The target is the pyruvate:ferredoxin oxidoreductase core domain-containing protein from Anaerolineae, possibly one domain of it: MDEVEGAEIGIIAFGTTRFAIEEARDRLAADGVKTSFMRLRALPVNDAVRDFVARYKRVYVIEMNRDGQMHAILQTEVPELATRLVSLAFLDGMPLTARWVVEAIDSN
The starting design is an antibody Fv, numbered sequentially along each chain: VH: QVQLQHSGGGLEQPGGSLRISCAASGFDFSKYGMSWVRQAPGKGLQWVSTIKAVPSITHYADSVRGRFTVSRDTSKNMVYLQMNSLRVEDTALYYCVKVNFGLGFWGQGTLVTVSS VL: DIQMTQSPATLSVSPGETVTLSCRASQSIRSFLAWYRHKAGQAPMILVSGDSGRASGAPARFSGSGYGTEFTLTITSLQSEDFAVYYCLQDYTSKQTFGQGTKVEVK

In silico complex, binder last:
């Protein structure tokens, strides 16, 4: 977990490479967009995840699952904060890239 | 299919102003950033400015900051570049570019000539 | 600002050859590098996007590699439309910069 003071945006990633996300976060910071980051490796969702979602105005859920399954699970687990969760799910046979992450956040 | 249609180019004097425009179609304009890239005669490509989709954050090359303003009108699918305090070195072919995995799709450009 | 240096400045080659173009960044840009082909009288075309590989619609003969400061574009079996100017672009910072270009011309 990498929490950044003053960030209004959180990023949750499930089953993705940490490297691409770290590159994307550096690029967003160059635009003045601070982000905090949590990597999810397993279920069930615990209190640390709930606390993370509660800290930020908008939380992007990045997953290589076209249907956004992790996003749907999180909405069920933290229903009072569900409107903060934004699904960034993609499965097109290509690896997760930092450029994709930046452009997806810039579009949502 | 993606189309980017340019308009508004022409001849202007140093110190003058000109607005160039780009009409977008064939994609959800509200989801994509747009960039301006220019090429002066005999020179390479130069990035000029970018306007992001959400939020609409803008960035400028140092050579144009304070003089050029990029903007967009999502209701009309238009991106604009307002060019003030024009200089001879602003003479170039100006490309409107859809941002998609970088500078992904380019219009054919519009010529801006600045000379006295 | 990040400077992008392309080499060679000009490359004289025959159709069907395999060529490699180089791009060097003045500091690490990680994977934020893209390659473009620009034929006179046409709009530039994206060929390769950093860590995303070959761009949609780009011919299979184009491939890119590199990370950090050193990048290459390889064109296998050069076609007639490949005699053009090639640019690399960094967008690691908010101020994007192109290299000066490599002209690929017929021998």
């Amino acid at each position: 977990m990498d929490e950044v003071e003053g960030a209004e945006i959180g990023i949750i990633a499930f089953g993705t490479t940490r490297f691409a996300i770290e590159e994307a976060r550096d690029r967003l910071a160059a635009d003045g967009v601070k982000t905090s980051f949590m990597r999810l490796r397993a279920l069930p969702v615990n209190d640390a995840v709930r606390d993370f979602v509660a800290r930020y105005k908008r939380v992007y859920v990045i997953e290589m699952n076209r249907d956004g399954q992790m996003h749907a699970i999180l909405q069920t687990e933290v229903p009072e904060l569900a409107t903060r969760l934004v699904s960034l799910a993609f499965l097109d046979g290509m690896p997760l890239t930092a450029r994709w992450v930046v452009e997806a956040i810039d579009s949502n | 299919q993606v189309q980017l249609q340019h308009s508004g180019g022409g001849l202007e004097q140093p110190g003058g102003s000109l607005r160039i425009s780009c009409a977008a179609s064939g994609f959800d304009f509200s989801k994509y950033g747009m960039s301006w890239v220019r090429q002066a005669p005999g020179k390479g490509l130069q990035w000029v400015s970018t306007i992001k989709a959400v939020p609409s954050i803008t960035h400028y090359a140092d050579s144009v900051r304070g003089r050029f303003t990029v903007s967009r009108d999502t209701s009309k699918n238009m991106v604009y570049l307002q060019m003030n305090s024009l200089r001879v070195e602003d003479t170039a072919l100006y490309y409107c570019v859809k941002v998609n995995f970088g500078l992904g799709f380019w219009g054919q450009g519009t010529l801006v000539t600045v000379s006295s | 600002d990040i400077q992008m240096t392309q080499s060679p400045a000009t490359l004289s080659v025959s159709p069907g050859e395999t060529v490699t173009l180089s791009c060097r960044a003045s500091q690490s840009i990680r994977s934020f590098l893209a390659w473009y082909r620009h034929k006179a009288g046409q709009a530039p075309m994206i060929l390769v996007s950093g860590d995303s590989g070959r761009a949609s619609g780009a011919p299979a003969r184009f491939s890119g590699s590199g990370y950090g400061t050193e990048f290459t574009l390889t064109i296998t079996s050069l076609q007639s439309e490949d005699f053009a100017v090639y640019y690399c672009l960094q967008d690691y910072t908010s101020k994007q910069t192109f290299g000066q270009g490599t002209k690929v011309e017929v021998k």
Every structure and outcome here is a structure model's prediction, and none has been tested at the bench.

What happens if heavy F101, in CDR-H3, becomes methionine (F101M) while light A34, in CDR-L1, becomes lysine (A34K)? This mutant comes out far behind the starting design in the prediction, so the start remains the running best. Heavy F101 packs against the target's W100, and its backbone hydrogen-bonds to E103. Light A34 only grazes R99. In the mutant, the model can no longer place the antibody with confidence. One likely problem is that K34 puts a positive charge near the positive R99, though the pair of mutations leaves the blame unassigned.

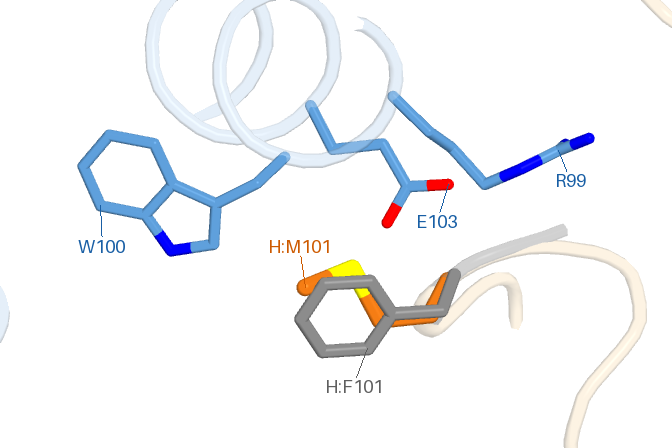
Heavy F101M near the target's R99, W100 and E103, laid onto the earlier pose, with the old side chain in gray, the new one in orange and the target in blue. Only one of the repeated predictions is pictured each time, with dashes for its possible hydrogen bonds; the text follows the consensus of the predictions, so the two can differ.

Can light R30 in CDR-L1 be swapped for lysine (R30K) while light S52 in CDR-L2 becomes glutamate (S52E)? The pair is predicted to be advantageous, and both mutations carry forward. K30 does what R30 did, packing on E23 and forming a salt bridge with D26. Position 52 changes more: the serine lightly touched M94 and T97, whereas E52 hydrogen-bonds to T97 and forms a salt bridge with R99. A negative side chain meeting a positive one probably accounts for much of the gain.

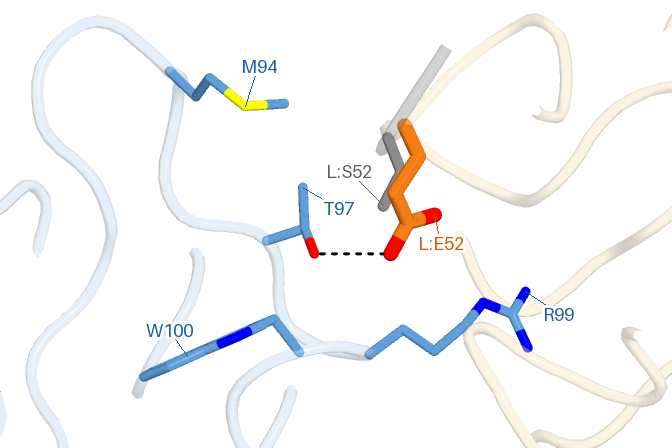
Light S52E beside the target's M94, T97, R99 and W100.

How does the running best respond to histidine at light 30 (K30H) together with aspartate at light 92 in CDR-L3 (Y92D)? It is predicted to bind far more weakly, and neither mutation is kept. K30 had its salt bridge with D26, while Y92 packed on R27 and hydrogen-bonded to it through its backbone. No reliable pose survives to show what replaces these contacts. Histidine is a less dependable positive charge than lysine, which may leave D26 poorly matched, but Y92D could equally be at fault.

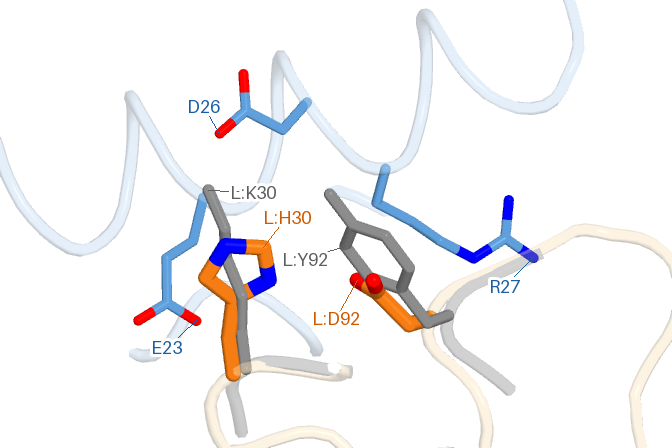
Light K30H and Y92D near the target's E23, D26 and R27, laid onto the earlier pose.

What if light Y92 loses only its hydroxyl (Y92F), and heavy N100 in CDR-H3 becomes serine (N100S)? This mutant comes out ahead in the prediction and becomes the running best. F92 keeps the backbone hydrogen bond to R27 and now packs on D26 and A30 as well as R27. Heavy 100 lightly touches E103 before and after. The broader packing of a less polar ring is the likelier source of the gain, though the two mutations were not separated.

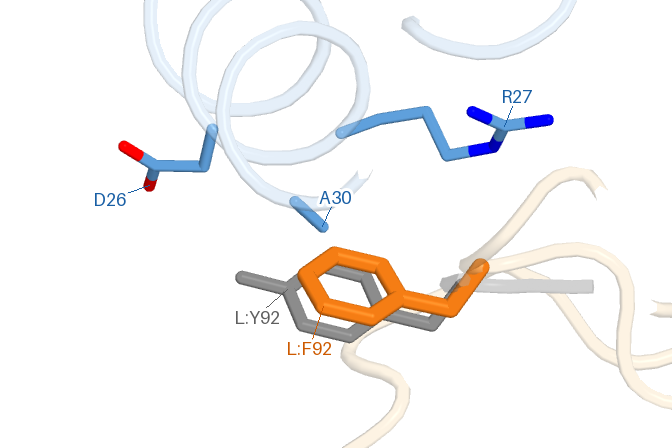
Light Y92F against the target's D26, R27 and A30.

Would hydroxyls on two light-chain rings help, with F32Y in CDR-L1 and F92Y in CDR-L3? The pair is predicted to be severely damaging, so both phenylalanines stay. F32 packs on R27, A98, R99 and V102, and F92 on D26, R27 and A30. The mutant has no trustworthy pose. Since earlier designs were placed confidently with Y92, suspicion leans towards F32Y, where a polar hydroxyl may suit the partly greasy surroundings badly.

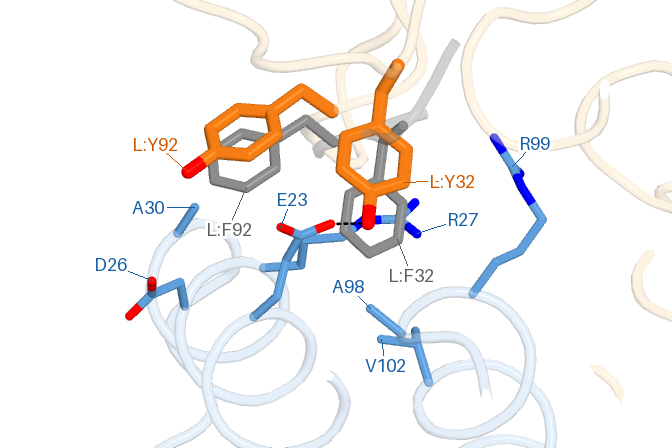
Light F32Y and F92Y among the target's E23, D26, R27, A30, A98, R99 and V102.

Does the heavy chain care if K31 in CDR-H1 becomes asparagine (K31N) and S100 returns to asparagine (S100N)? Hardly: the mutant comes out level with the running best, which stays unchanged. Residue 31 hydrogen-bonds to S107 through its backbone, and it still does so as asparagine. Residue 100 goes on lightly touching E103. With the main contacts at both sites preserved, a neutral result is unsurprising.

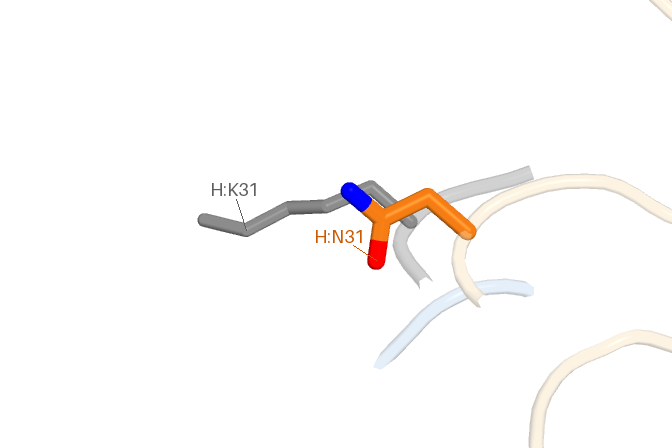
Heavy K31N, with no target residue close enough to be drawn.

Can heavy K52 in CDR-H2 become tyrosine (K52Y) while light F32 becomes isoleucine (F32I)? The prediction puts this mutant far behind, and the running best stands. K52 packs on D106 and forms a salt bridge with it, and F32 fills its place beside R27, A98, R99 and V102. The confident pose is lost. Tyrosine has no positive charge to offer D106, and isoleucine has no aromatic ring, so either change could be responsible.

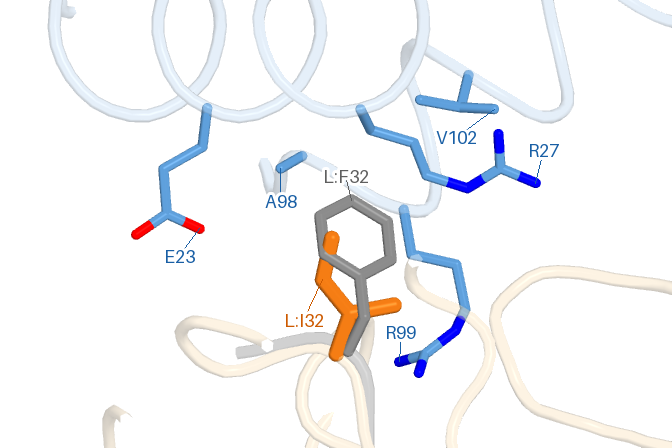
Light F32I near the target's E23, R27, A98, R99 and V102, laid onto the earlier pose.

Is a larger ring better at light 32 (F32W), combined with a methyl group at light 50 in CDR-L2 (G50A)? This mutant is predicted to bind far more weakly, and it is dropped. W32 actually keeps the packing of F32 on R27, A98, R99 and V102, while position 50 loses a light touch on R99. Elsewhere, the light S49 hydrogen bond to R99 and the heavy K31 backbone bond to S107 disappear. The added bulk may disturb the fit, but the contacts don't fully explain so large a drop.

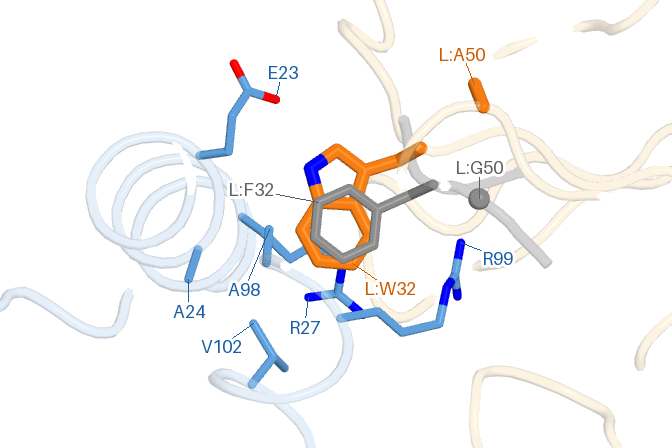
Light F32W and G50A near the target's E23, A24, R27, A98, R99 and V102.

What does heavy K52 contribute beyond its length, if it becomes leucine (K52L) while light T93 in CDR-L3 becomes serine (T93S)? The mutant comes out behind in the prediction, so K52 and T93 remain. L52 still packs on D106 but cannot form the salt bridge. S93 keeps light touches on R27 and D31, losing one on A30. The missing positive charge beside an acidic residue is the more obvious cost, though T93S may add to it.

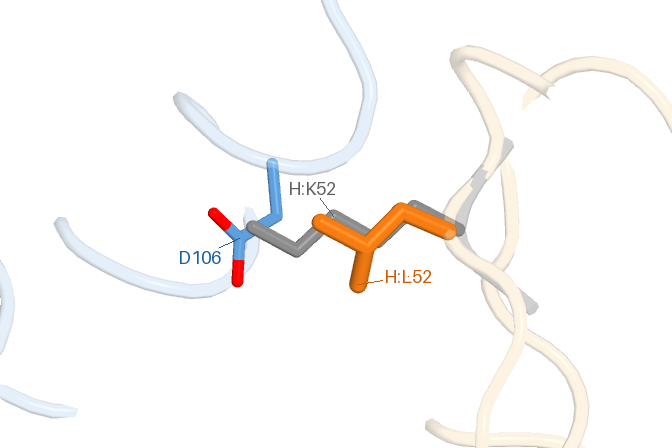
Heavy K52L beside the target's D106.

Could light F92 work as arginine (F92R), with light S49, a framework residue, changed to threonine (S49T)? The pair is predicted to be damaging and is not carried forward. R92 gains a salt bridge with D26 and keeps the backbone bond to R27, but the ring's packing on D26, R27 and A30 is gone. T49 packs on R99 where S49 hydrogen-bonded to it. Placing arginine near R27 may offset what the new salt bridge offers.

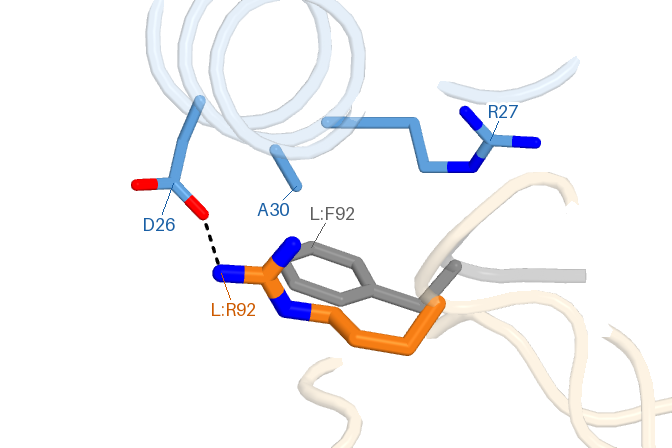
Light F92R near the target's D26, R27 and A30.

What if CDR-L3 turns strongly positive, with light D91R and S94K? The mutant is predicted to bind far more weakly, and the running best holds. D91 forms a salt bridge with R99 and a backbone hydrogen bond to R27. S94 hydrogen-bonds to D31 through both side chain and backbone. The model finds no dependable pose for the mutant. Arginine at 91 would face R99 with like charge, a plausible reason for the collapse, although S94K is also in play.

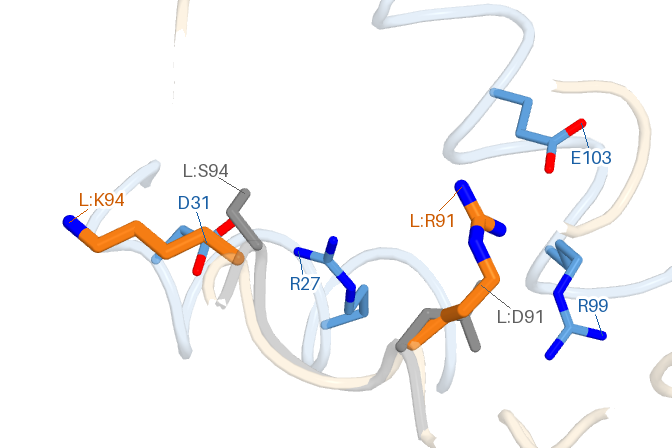
Light D91R and S94K near the target's R27, D31, R99 and E103, laid onto the earlier pose.

How does the interface cope with light E52P in CDR-L2 and S94K in CDR-L3? It comes out far behind in the prediction, and both residues are retained. P52 has no steady contact, so the hydrogen bond to T97 and the salt bridge with R99 vanish. K94 only brushes R27, A30 and D31, losing both hydrogen bonds to D31. Heavy K52 and H59 pick up contacts with D31, but that does not rescue the mutant. Proline's lack of charge fits the loss at 52, without excusing S94K.

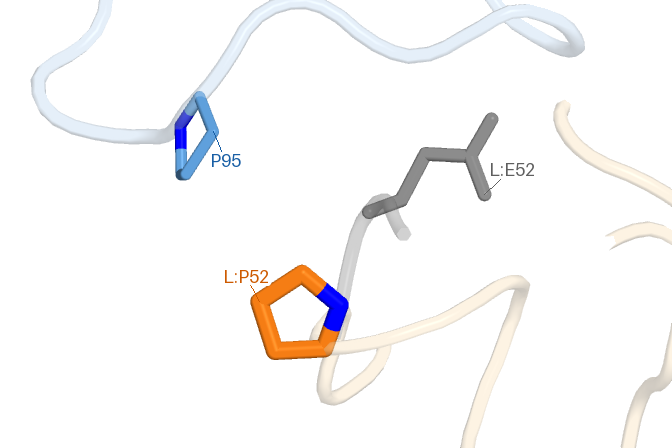
Light E52P near the target's P95, with the old binder laid onto the new pose.

Does it matter whether light 30 is lysine or arginine (K30R), with heavy G33 in CDR-H1 changed to alanine (G33A)? The pair is predicted to be tolerated, with no real difference, so the running best keeps K30 and G33. R30 still packs on E23 and holds the salt bridge with D26. Heavy 33 has no steady target contact in either form. Two positive side chains appear to do the same job here.

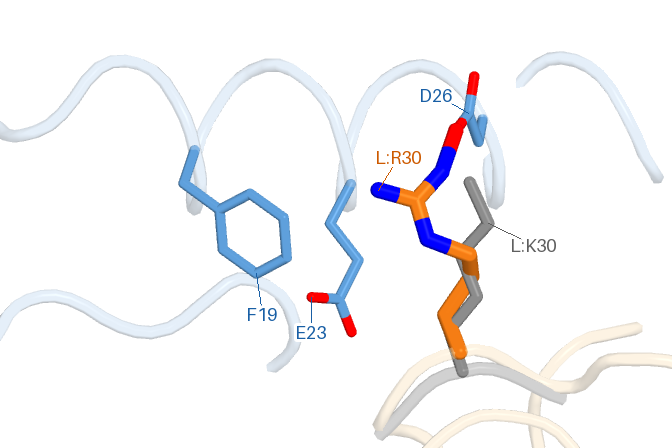
Light K30R beside the target's F19, E23 and D26.

Can histidine stand in at both light 52 (E52H) and light 94 (S94H)? This mutant is predicted to bind more weakly, and E52 and S94 stay. H94 keeps both hydrogen bonds to D31 and also packs on it. H52, by contrast, has no steady contact, giving up the hydrogen bond to T97 and the salt bridge with R99. The loss of E52's negative charge is therefore the likelier cause.

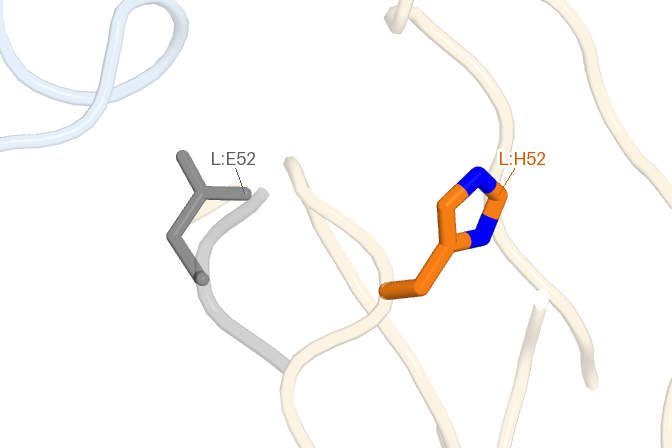
Light E52H, with the old binder laid onto the new pose and no target residue close enough to be drawn.

What about the end of CDR-L3, with light K95P and Q96K? This mutant comes out ahead in the prediction, and both mutations join the running best. Neither original residue had a steady contact, and P95 still has none. K96 forms a salt bridge with D31, despite lying near the like-charged R27. Heavy K52 also gains a salt bridge with D31, while the heavy K31 backbone bond to S107 is lost. New positive charge near D31 probably helps, though any effect of P95 on the loop is hidden.

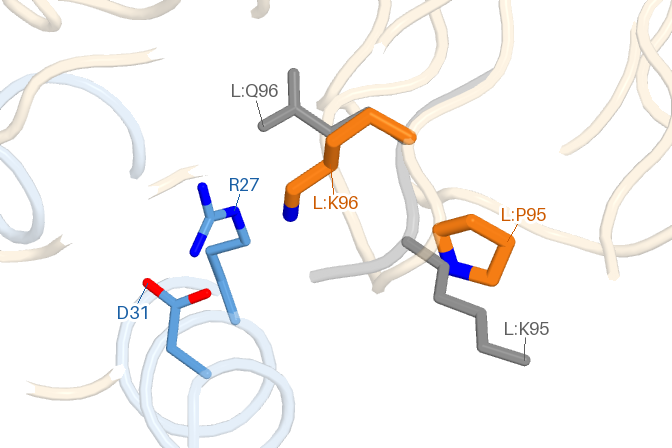
Light K95P and Q96K near the target's R27 and D31, with the old binder laid onto the new pose.

Would more aromatic surface help, through heavy Y32F in CDR-H1 and light S31F in CDR-L1? The prediction says no: the mutant comes out behind and is set aside. Heavy 32 lightly touches E103 and S107 with or without its hydroxyl. Light S31 hydrogen-bonds to E23, whereas F31 packs on F19 instead. The swap leaves E23 without that polar partner, which may outweigh the new ring-to-ring contact.

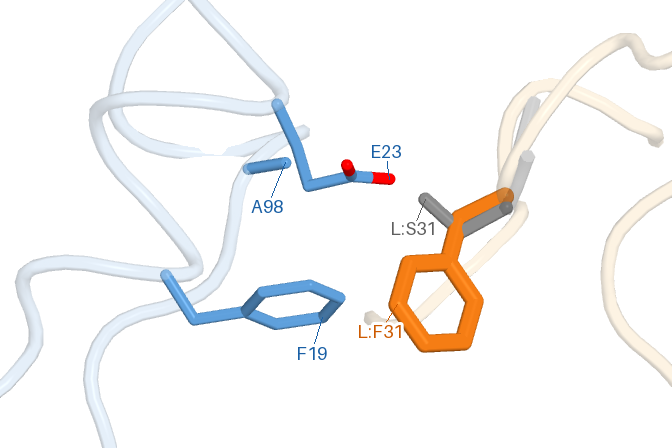
Light S31F near the target's F19, E23 and A98.

Can heavy S100R reach for acid on the target while light D91 becomes histidine (D91H)? The pair is predicted to be severely damaging, so S100 and D91 stay. R100 does form a salt bridge with E103. But H91 only grazes R27, losing the backbone hydrogen bond there and the salt bridges with R27 and R99. The pose shifts too, and light D51 loses its contacts with T97 and A98. Giving up a negative charge between two arginines is a likely cost, though S100R may contribute to the shift.

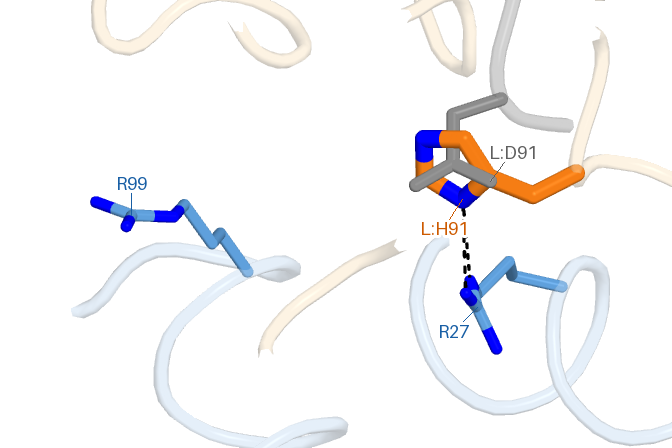
Light D91H near the target's R27 and R99.

The overall best is therefore the design carrying light R30K, S52E, Y92F, K95P and Q96K with heavy N100S, predicted to be far better than the start: VH: QVQLQHSGGGLEQPGGSLRISCAASGFDFSKYGMSWVRQAPGKGLQWVSTIKAVPSITHYADSVRGRFTVSRDTSKNMVYLQMNSLRVEDTALYYCVKVSFGLGFWGQGTLVTVSS VL: DIQMTQSPATLSVSPGETVTLSCRASQSIKSFLAWYRHKAGQAPMILVSGDEGRASGAPARFSGSGYGTEFTLTITSLQSEDFAVYYCLQDFTSPKTFGQGTKVEVK

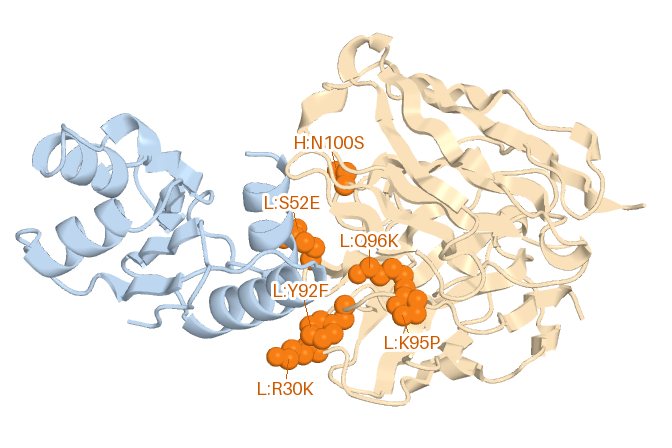
The whole final complex, with the target in pale blue, the antibody in pale orange and the side chains that differ from the start as orange spheres.

What this target wants, as far as the predictions go, is charge matched to charge around a few well-fitted rings. Its acidic residues favor positive partners: light K30 for D26, where arginine does about as well, heavy K52 for D31 and D106, and light K96 for D31. Its arginines favor negative ones: light D91 for R27 and R99, and light E52 near R99, where glutamate also holds T97.

Light F32 looks the least forgiving. Tyrosine, isoleucine and tryptophan all fall far behind there, though always alongside another mutation. Light 92 favors a phenylalanine that packs around R27, and heavy F101 is best left aromatic on the strength of one paired test. Small, polar S31 suits E23 better than a ring appears to.

The predictions advise against removing the charge at heavy 52, or reversing or neutralizing it at light 91. They also caution against lysine at light 94, which appears only in mutants that fall far behind, never alone. Heavy 31, 33 and 100 seem more relaxed about small changes. Because the mutations came in pairs, these are preferences to test singly, not settled rules.